# Designing an antibody Fv against a tautomerase family protein

The site on this target, a tautomerase family protein from Alphaproteobacteria, sets nonpolar helical surface beside exposed acidic side chains. A binder has to cover the first without burying the carboxylates unpaired. Every structure and binding outcome here is computed, and none is measured.

Target: MVYRTFHGRDTGVLSGFTGIYRIEVLSHSQDRRMPFNKLHVPQDLPASMCHAINDLLHECLVETCGVNPDDFFCIVSRYPADDMIFHPTFLGDRDPAATIVIEIALLAGRSDEQKEALFVDMRNRLAGIGFEPANSIMFLIENNPIDWSFSPAGSVKSVLGRSNG

Starting Fv: VH: QVQLQQSGAELVRAGSSVKMSCKASGYTFTSYDINWVKQRPGQGLEWIGYINPYKGETSYNEKFKGKTTLTVDRSSSTAYMQLRSLTSEDAAVYFCARDRNFQTPYGLIKLGSWGQGTTLTVSS VL: DIQMTQTTSSLSASLGDRVTISCRASQDITFFLNWYQQKPDGTVKLLIYYILILASGVPSRFSGSGSGTDYSLTISNLEHEDIATYFCQQDYQLPVTFGGGTKLEIK

Predicted starting complex, target first:
């Protein structure tokens, strides 16, 4: 199912300009909200590195996948090396004991091109702060507004349906 | 787009106090810290401190503790800085600036959006 | 407090030149190094963060490098709009501190 993000205008963000690639980068559809990220890391990864990785991941999602900059949900989980068991050479060459896993839950609707850009851009950013990009595994878990609940008010589908119809 | 509109220039007598404002727009005010930075003529930039608009928590550069008080008014999306017991050393341009990242409790400060500055002149 | 030092206070170069501005920290600050540009009218913007990542809207002729205590900002193919003062800043620990600035003039 392809979601129609708003093309065109908006919402109190911009002039009446409706160019396909501009407006809406500028107005951002509310349907592109709510990434929830989990960063799975070796126990000894410095906290400063975790914070930088979280920061860069959020930016990457904003720039490649149109995530609203204000939507930040992330948890970090730390593991002893013996609990991080990864194939060292499947589709790459990694040090299992130094590998991080980046798990991203977000609403469906991104294109293959956006997802490829996310993975490439994130690895470039990891290299930029001195983290070996080969020591990263990333995957997406896509779902729908009915699959999220942030409060007793109900699912995201219910809450947004009441305000938008 | 993020905008920080600062109050106008101030001319204030030595020994008194001044309170300047920084009105934010274009983003969720409570999601990002507001920092304040001092620039004296011919000198570099000095970080004064920040305030978290959601919790009201502050962090000050030790040099400015006792001199400054940072507050916010969430209803008007406005941050304030009060300077007291003014001396000629306080004459400077003062900037408010928003942190790029709203969730960092770790002291990461990357000032992504800046106000235009408020010039403070202190008369004897 | 971590002292940030920009030993060159002013610099002149010609349009189209490649210019490098240096910054030194009094201790290892790893990748917590940012650069700001202050235009002659006093306006300030974030230029580079995490040593080398360009802020939104910053032209690709700007680049950053360095590690440990020694950092650089490089401007290739200098343009008239690059007349400004450039500040490095560490956010490794509080209080965050800035270099003294390097004023760039174009002949």
């Amino acid at each position: 199912m392809v979601y129609r993000t708003f093309h065109g205008r908006d919402t109190g963000v911009l002039s009446g300009f409706t160019g396909i690639y501009r407006i809406e980068v500028l107005s951002h559809s509310q349907d592109r909200r709510m990434p929830f990220n989990k960063l799975h890391v070796p126990q000894d990864l410095p906290a400063s590195m975790c914070h930088a990785i979280n920061d860069l991941l959020h930016e990457c999602l904003v720039e490649t996948c149109g995530v609203n900059p204000d939507d930040f949900f992330c948890i970090v989980s730390r593991y002893p090396a013996d609990d991080m068991i990864f194939h060292p050479t499947f589709l790459g060459d990694r040090d299992p004991a130094a590998t991080i896993v980046i798990e991203i839950a977000l609403l469906a609707g991104r294109s293959d091109e956006q997802k490829e850009a996310l993975f490439v851009d994130m690895r470039n950013r990891l290299a930029g702060i001195g983290f070996e990009p080969a020591n990263s595994i990333m995957f997406l878990i896509e779902n729908n507004p009915i699959d999220w609940s942030f409060s007793p008010a109900g699912s995201v589908k219910s809450v947004l349906g009441r305000s938008n119809g | 787009q993020v905008q920080l509109q600062q109050s106008g220039a101030e001319l204030v007598r030595a020994g008194s106090s001044v309170k300047m404002s920084c009105k934010a727009s274009g983003y969720t005010f409570t999601s990002y810290d507001i920092n304040w930075v001092k620039q004296r003529p011919g000198q570099g930039l000095e970080w004064i401190g920040y305030i978290n608009p959601y919790k009201g928590e502050t962090s000050y550069n030790e040099k400015f503790k006792g001199k400054t008080t940072l507050t916010v008014d969430r209803s008007s999306s406005t941050a304030y800085m009060q300077l007291r017991s003014l001396t000629s050393e306080d004459a400077a341009v003062y900037f408010c600036a928003r942190d790029r990242n709203f969730q960092t409790p770790y002291g990461l400060i990357k000032l992504g959006s800046w106000g235009q500055g408020t010039t403070l002149t202190v008369s004897s | 407090d971590i002292q940030m030092t920009q030993t060159t206070s002013s610099l002149s170069a010609s349009l189209g030149d490649r210019v490098t501005i240096s910054c030194r920290a009094s201790q290892d600050i790893t990748f917590f190094l940012n650069w700001y540009q202050q235009k002659p009218d006093g306006t300030v913007k974030l230029l580079i963060y995490y040593i080398l990542i360009l802020a939104s809207g910053v032209p690709s002729r700007f680049s950053g490098s360095g590690s440990g205590t020694d950092y650089s900002l490089t401007i290739s193919n200098l343009e008239h709009e690059d007349i400004a003062t450039y500040f490095c800043q560490q956010d490794y620990q509080l209080p965050v501190t800035f270099g003294g600035g390097t004023k760039l003039e174009i002949k």

Numbering is sequential along each chain, with no antibody scheme applied. Binder residues are marked heavy or light. At the start, heavy CDR-H1 and CDR-H3 meet target D55, E59 and D70, while light CDR-L1 and CDR-L2 cover target M49, A52, L56 and I129.

## 1. Heavy F102R/Q103N

In CDR-H3, heavy F102 rests against target D70 and F72, and heavy Q103 grazes F72. With both replaced, predicted binding is weaker. The variant has no reliable placement, so neither replacement can be singled out, though losing the aromatic contact may contribute.

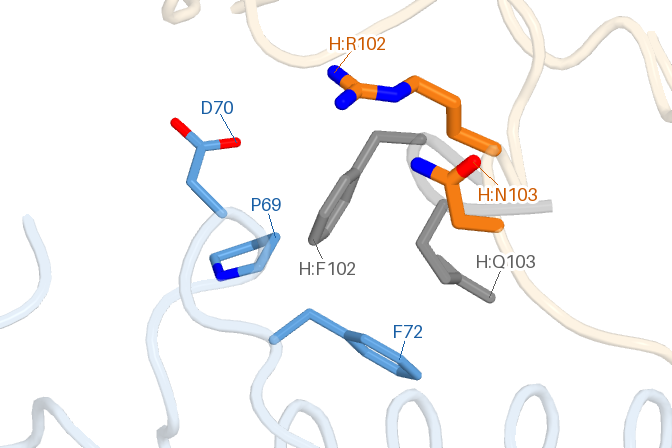
Heavy F102R/Q103N laid onto the earlier pose near target P69, D70 and F72, with old side chains gray, new ones orange and target residues blue. Throughout, dashed lines are the polar contacts of just the one model drawn; some don't hold up in repeat predictions, and the text doesn't count them.

## 2. Heavy S31L

Heavy S31, in CDR-H1, makes no lasting contact with the target. The leucine variant underperforms in silico. Its position on the target is uncertain, leaving no contacts to explain the loss.

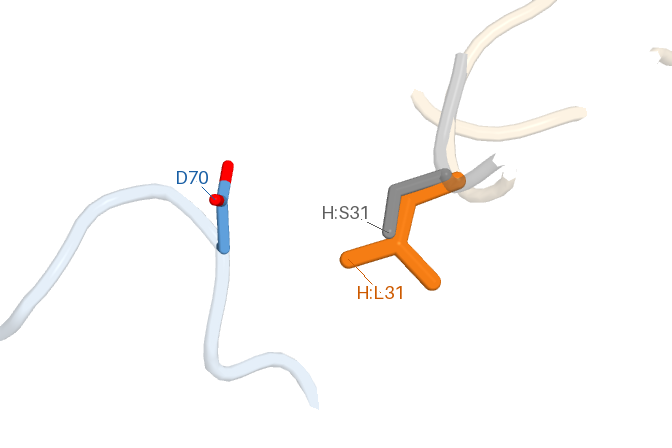
Heavy S31L laid onto the earlier pose beside target D70.

## 3. Light L52R

Light L52, in CDR-L2, lies against target G128. Arginine here gives a better predicted binder, which becomes the current lead.

Light R52 keeps that contact as the Fv moves, and light Y50 stops packing against target D55. Glycine leaves its backbone accessible, which may suit a long side chain with a polar tip, but the contacts do not establish the cause.

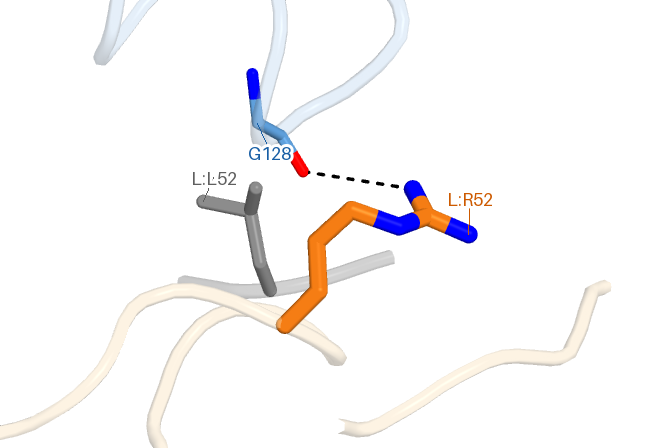
Light L52R beside target G128.

## 4. Heavy Y106T/light F31Q

Heavy Y106, in CDR-H3, leans on target H51, and light F31, in CDR-L1, covers target M49, A52 and I129. Predicted binding is far weaker with this pair, and the current lead stays.

No dependable pose emerges. A polar amide is probably a poor match for that nonpolar patch, but threonine also removes a ring, and the effects cannot be separated.

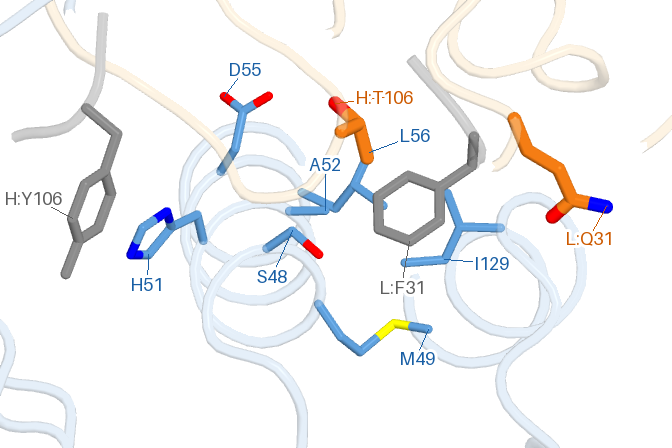
Heavy Y106T/light F31Q laid onto the earlier pose near target M49, H51, A52 and I129.

## 5. Heavy F102R/Q103N

The pair from step 1 returns, now alongside light R52. Heavy F102 touches target F72, and heavy Q103 has no consistent partner. Predicted binding is essentially unchanged, and the pair is not kept.

In an adjusted pose, heavy R102 lies against target D70, forming a salt bridge and a hydrogen bond to its backbone, while heavy N103 brushes target R9. These polar contacts may simply offset the lost aromatic one.

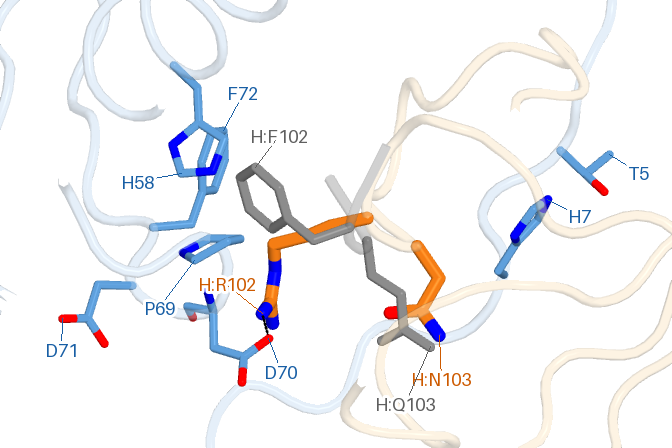
Heavy F102R/Q103N near target P69, D70 and F72.

## 6. Heavy T30L

Heavy T30, in CDR-H1, does not engage the target. Leucine performs about equally in silico and is not adopted.

It finds no partner either, which probably explains the indifference. The Fv repositions so that heavy Y32 hydrogen-bonds to the target P69 backbone and light Y50 again packs against target D55, without net benefit.

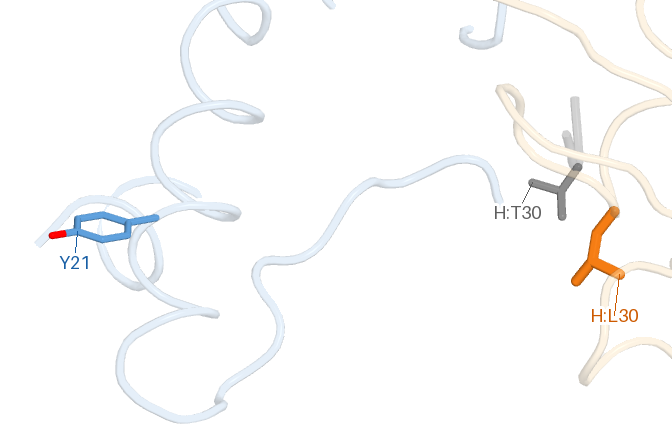
Heavy T30L with target Y21.

## 7. Heavy R100T/N101H

In CDR-H3, heavy R100 forms salt bridges with target D55 and E59, and heavy N101 hydrogen-bonds to D55. The double replacement is a far poorer predicted binder and is dropped.

Its placement is unreliable. Threonine has neither the charge nor the reach of arginine, so unpaired target acids are a plausible cause, although the histidine may also contribute.

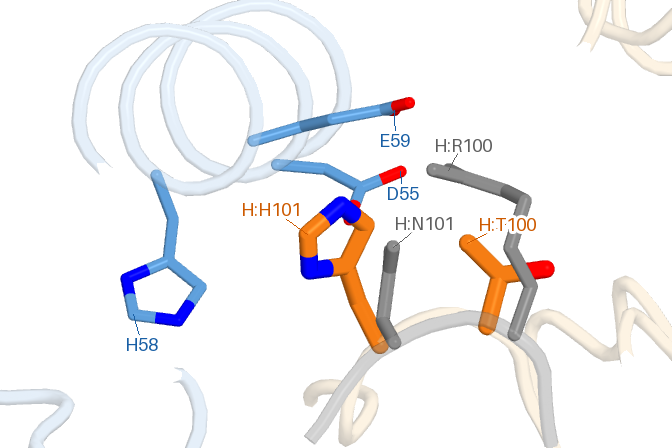
Heavy R100T/N101H near target D55, H58 and E59.

## 8. Heavy F102R/light Y49N

Heavy F102 contacts target F72, and the framework residue light Y49 hydrogen-bonds to target E59. Replacing both makes predicted binding stronger, and this variant takes over as the current lead.

Heavy R102 lies along target D70 and F72 and hydrogen-bonds to the D70 backbone, while light N49 only skims E59. As the Fv resettles, heavy Y32 gains a hydrogen bond to the target P69 backbone and packs against D70, and light Y50 packs against target D55. Closer seating on the loop may help, but neither replacement earns the credit alone: heavy F102R brought no gain when paired with Q103N.

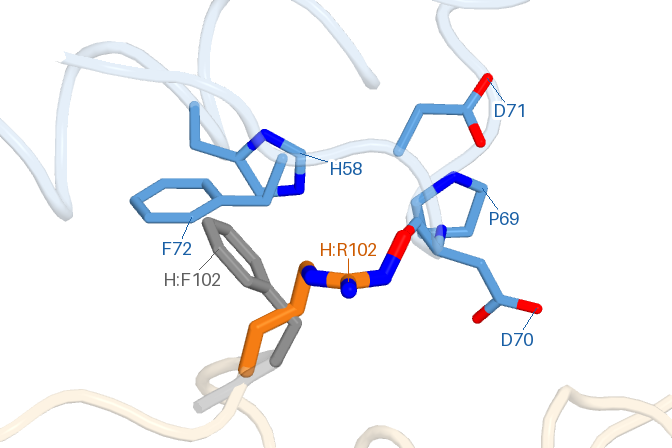
Heavy F102R near target P69, D70 and F72, with the old binder laid onto the new pose.

## 9. Light F31V

Light F31 spans target S48, M49, A52 and I129. Valine leaves predicted binding about level, so phenylalanine stays.

The Fv adopts a different pose, with light V31 still reaching M49 and I129. Together with step 4, this suggests that nonpolar character matters more here than an aromatic ring.

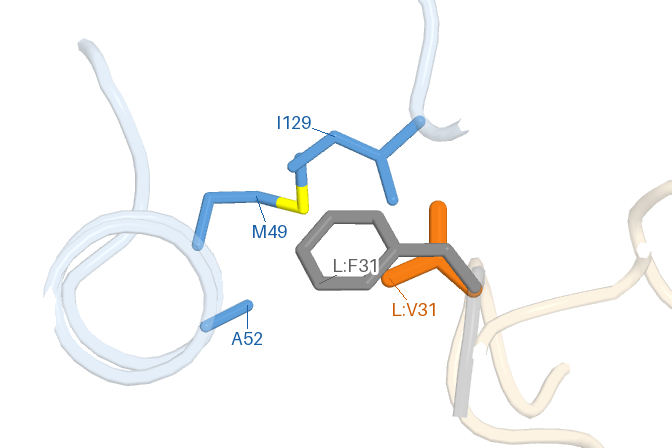
Light F31V near target M49, A52 and I129, with the old binder laid onto the new pose.

## 10. Heavy S31L

The replacement from step 2 is tried on the current lead, where heavy S31 still lacks a regular partner. This time it outperforms in silico and is carried forward.

Heavy L31 settles against target D70, while heavy R102 gives up its packing and backbone hydrogen bond there. The intervening replacements may have positioned CDR-H1 so that leucine can add useful surface. Its predicted value evidently depends on the rest of the binder.

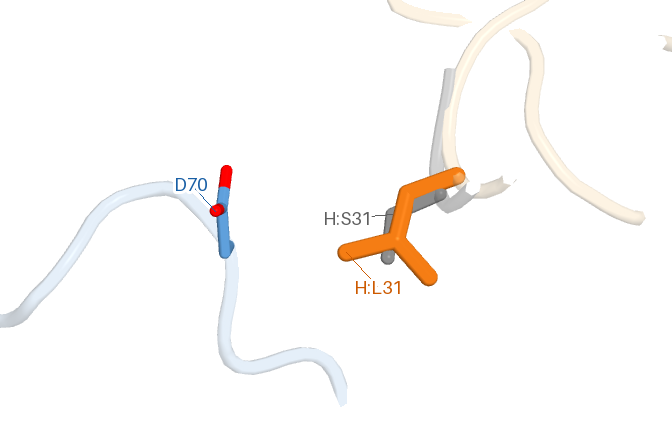
Heavy S31L beside target D70.

## 11. Light I53Q/V96A

Light I53, in CDR-L2, sits against target L56 and R125, whereas light V96, in CDR-L3, has no stable contact. Predicted binding holds about steady, and the current lead is retained.

Light Q53 keeps the same neighbours, perhaps through its methylene groups, and light A96 stays unengaged. The Fv moves, and heavy R100 loses its salt bridge to target E59 at no evident net cost.

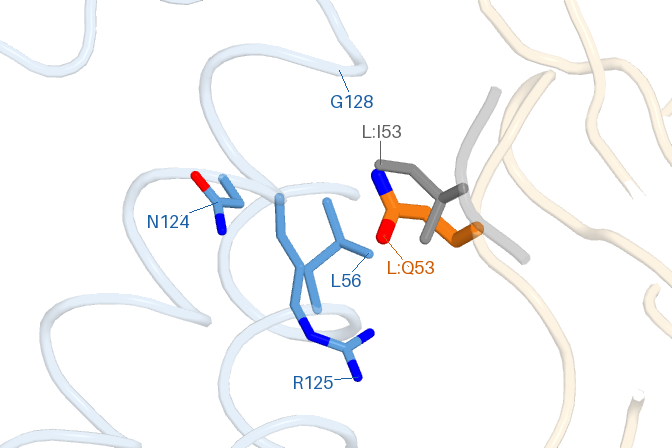
Light I53Q near target L56 and R125.

## 12. Heavy N101F

In the current lead, heavy N101 no longer holds a target contact. Phenylalanine makes a comparable predicted binder and is not kept.

The ring meets target D55, and heavy R100 regains a salt bridge to that residue as the pose adjusts. Tolerance of such a different side chain hints that losing heavy R100 mattered more in step 7, though the background differs.

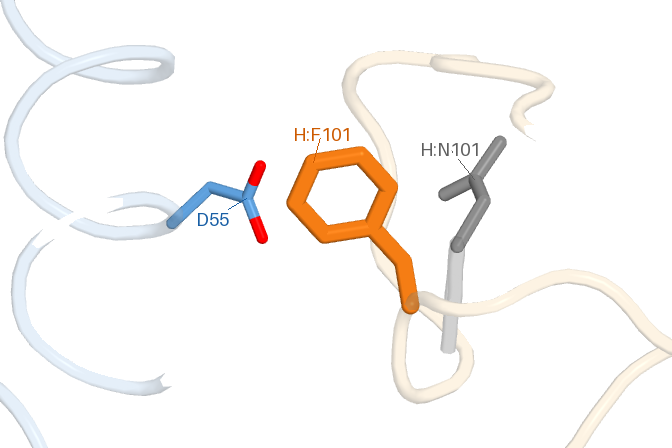
Heavy N101F beside target D55.

## 13. Heavy T28A

Heavy T28, in CDR-H1, hydrogen-bonds to target D70. With alanine, the in silico result is much the same, and threonine stays.

Heavy A28 makes only glancing contact with D70 in the altered pose. The hydrogen bond appears dispensable, possibly because heavy Y32 also serves that acid.

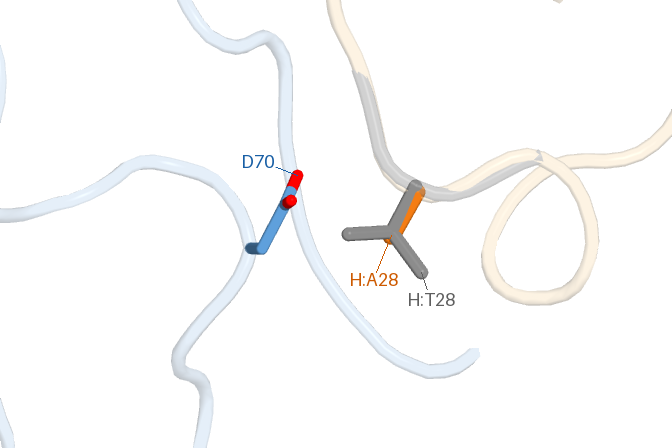
Heavy T28A beside target D70, with the old binder laid onto the new pose.

## 14. Heavy Y106R

Heavy Y106 now only brushes target H51. Arginine neither strengthens nor weakens predicted binding appreciably and is not adopted.

With some movement of the Fv, heavy R106 lies more fully against H51. It forms no salt bridge, so its charge probably adds little.

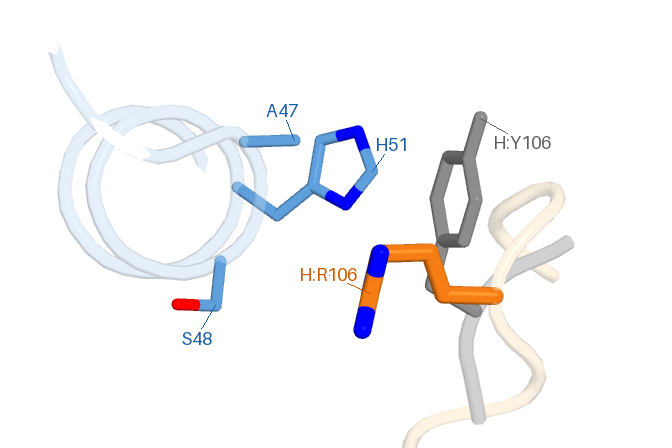
Heavy Y106R near target A47, S48 and H51.

## 15. Heavy Y106W

Tryptophan replaces the same tyrosine, with its marginal contact to target H51. The variant matches the current lead in silico without displacing it.

The Fv adjusts, and the larger ring reaches target H51 and N54. As with arginine, more contact brings no predicted gain, suggesting a peripheral position.

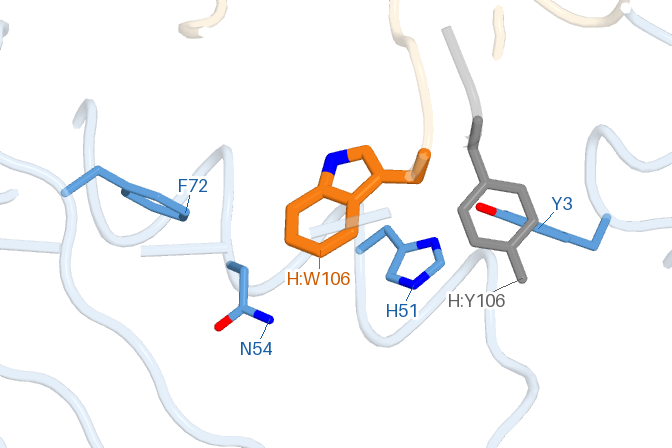
Heavy Y106W near target H51 and N54, with the old binder laid onto the new pose.

## The resulting design

The best design overall comes from step 10 and carries heavy S31L/F102R and light Y49N/L52R. It is a far better predicted binder than the start, with a confidently modelled interface.

Final Fv: VH: QVQLQQSGAELVRAGSSVKMSCKASGYTFTLYDINWVKQRPGQGLEWIGYINPYKGETSYNEKFKGKTTLTVDRSSSTAYMQLRSLTSEDAAVYFCARDRNRQTPYGLIKLGSWGQGTTLTVSS VL: DIQMTQTTSSLSASLGDRVTISCRASQDITFFLNWYQQKPDGTVKLLINYIRILASGVPSRFSGSGSGTDYSLTISNLEHEDIATYFCQQDYQLPVTFGGGTKLEIK

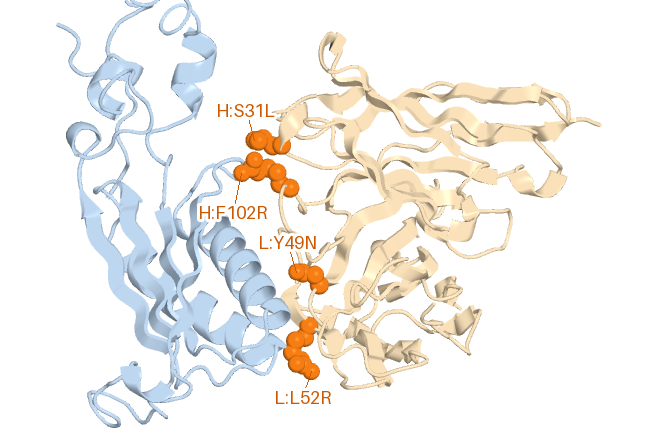
The final complex, with the target pale blue, the binder pale orange and side chains that differ from the start as orange spheres.

## What this target wants

The predictions favor nonpolar cover over target M49, A52, L56 and I129, supplied by light F31, Y50 and I53, with light F32 against target S48. Valine is tolerated at light 31, and glutamine at light 53. At target G128 they favor arginine: in the final model, light R52 hydrogen-bonds to the backbone there.

The helical acids are met by positive charges and hydrogen-bond donors. Heavy R100 pairs with target E59, while heavy K110 and light Y50 engage target D55. On the target P69–D70 loop, the predictions favor packing from heavy L31 and Y32, with hydrogen bonds from Y32 and the more expendable heavy T28. Heavy R102 and light N49 help only as a tested pair, and neither holds a firm final contact.

The combinations to avoid remove the charge at heavy 100 or put a polar residue at light 31, although neither change was tested alone. Extra contact at heavy 101 or 106 brings no predicted gain, and a replacement that underperforms early can be worth retesting once the binder has changed.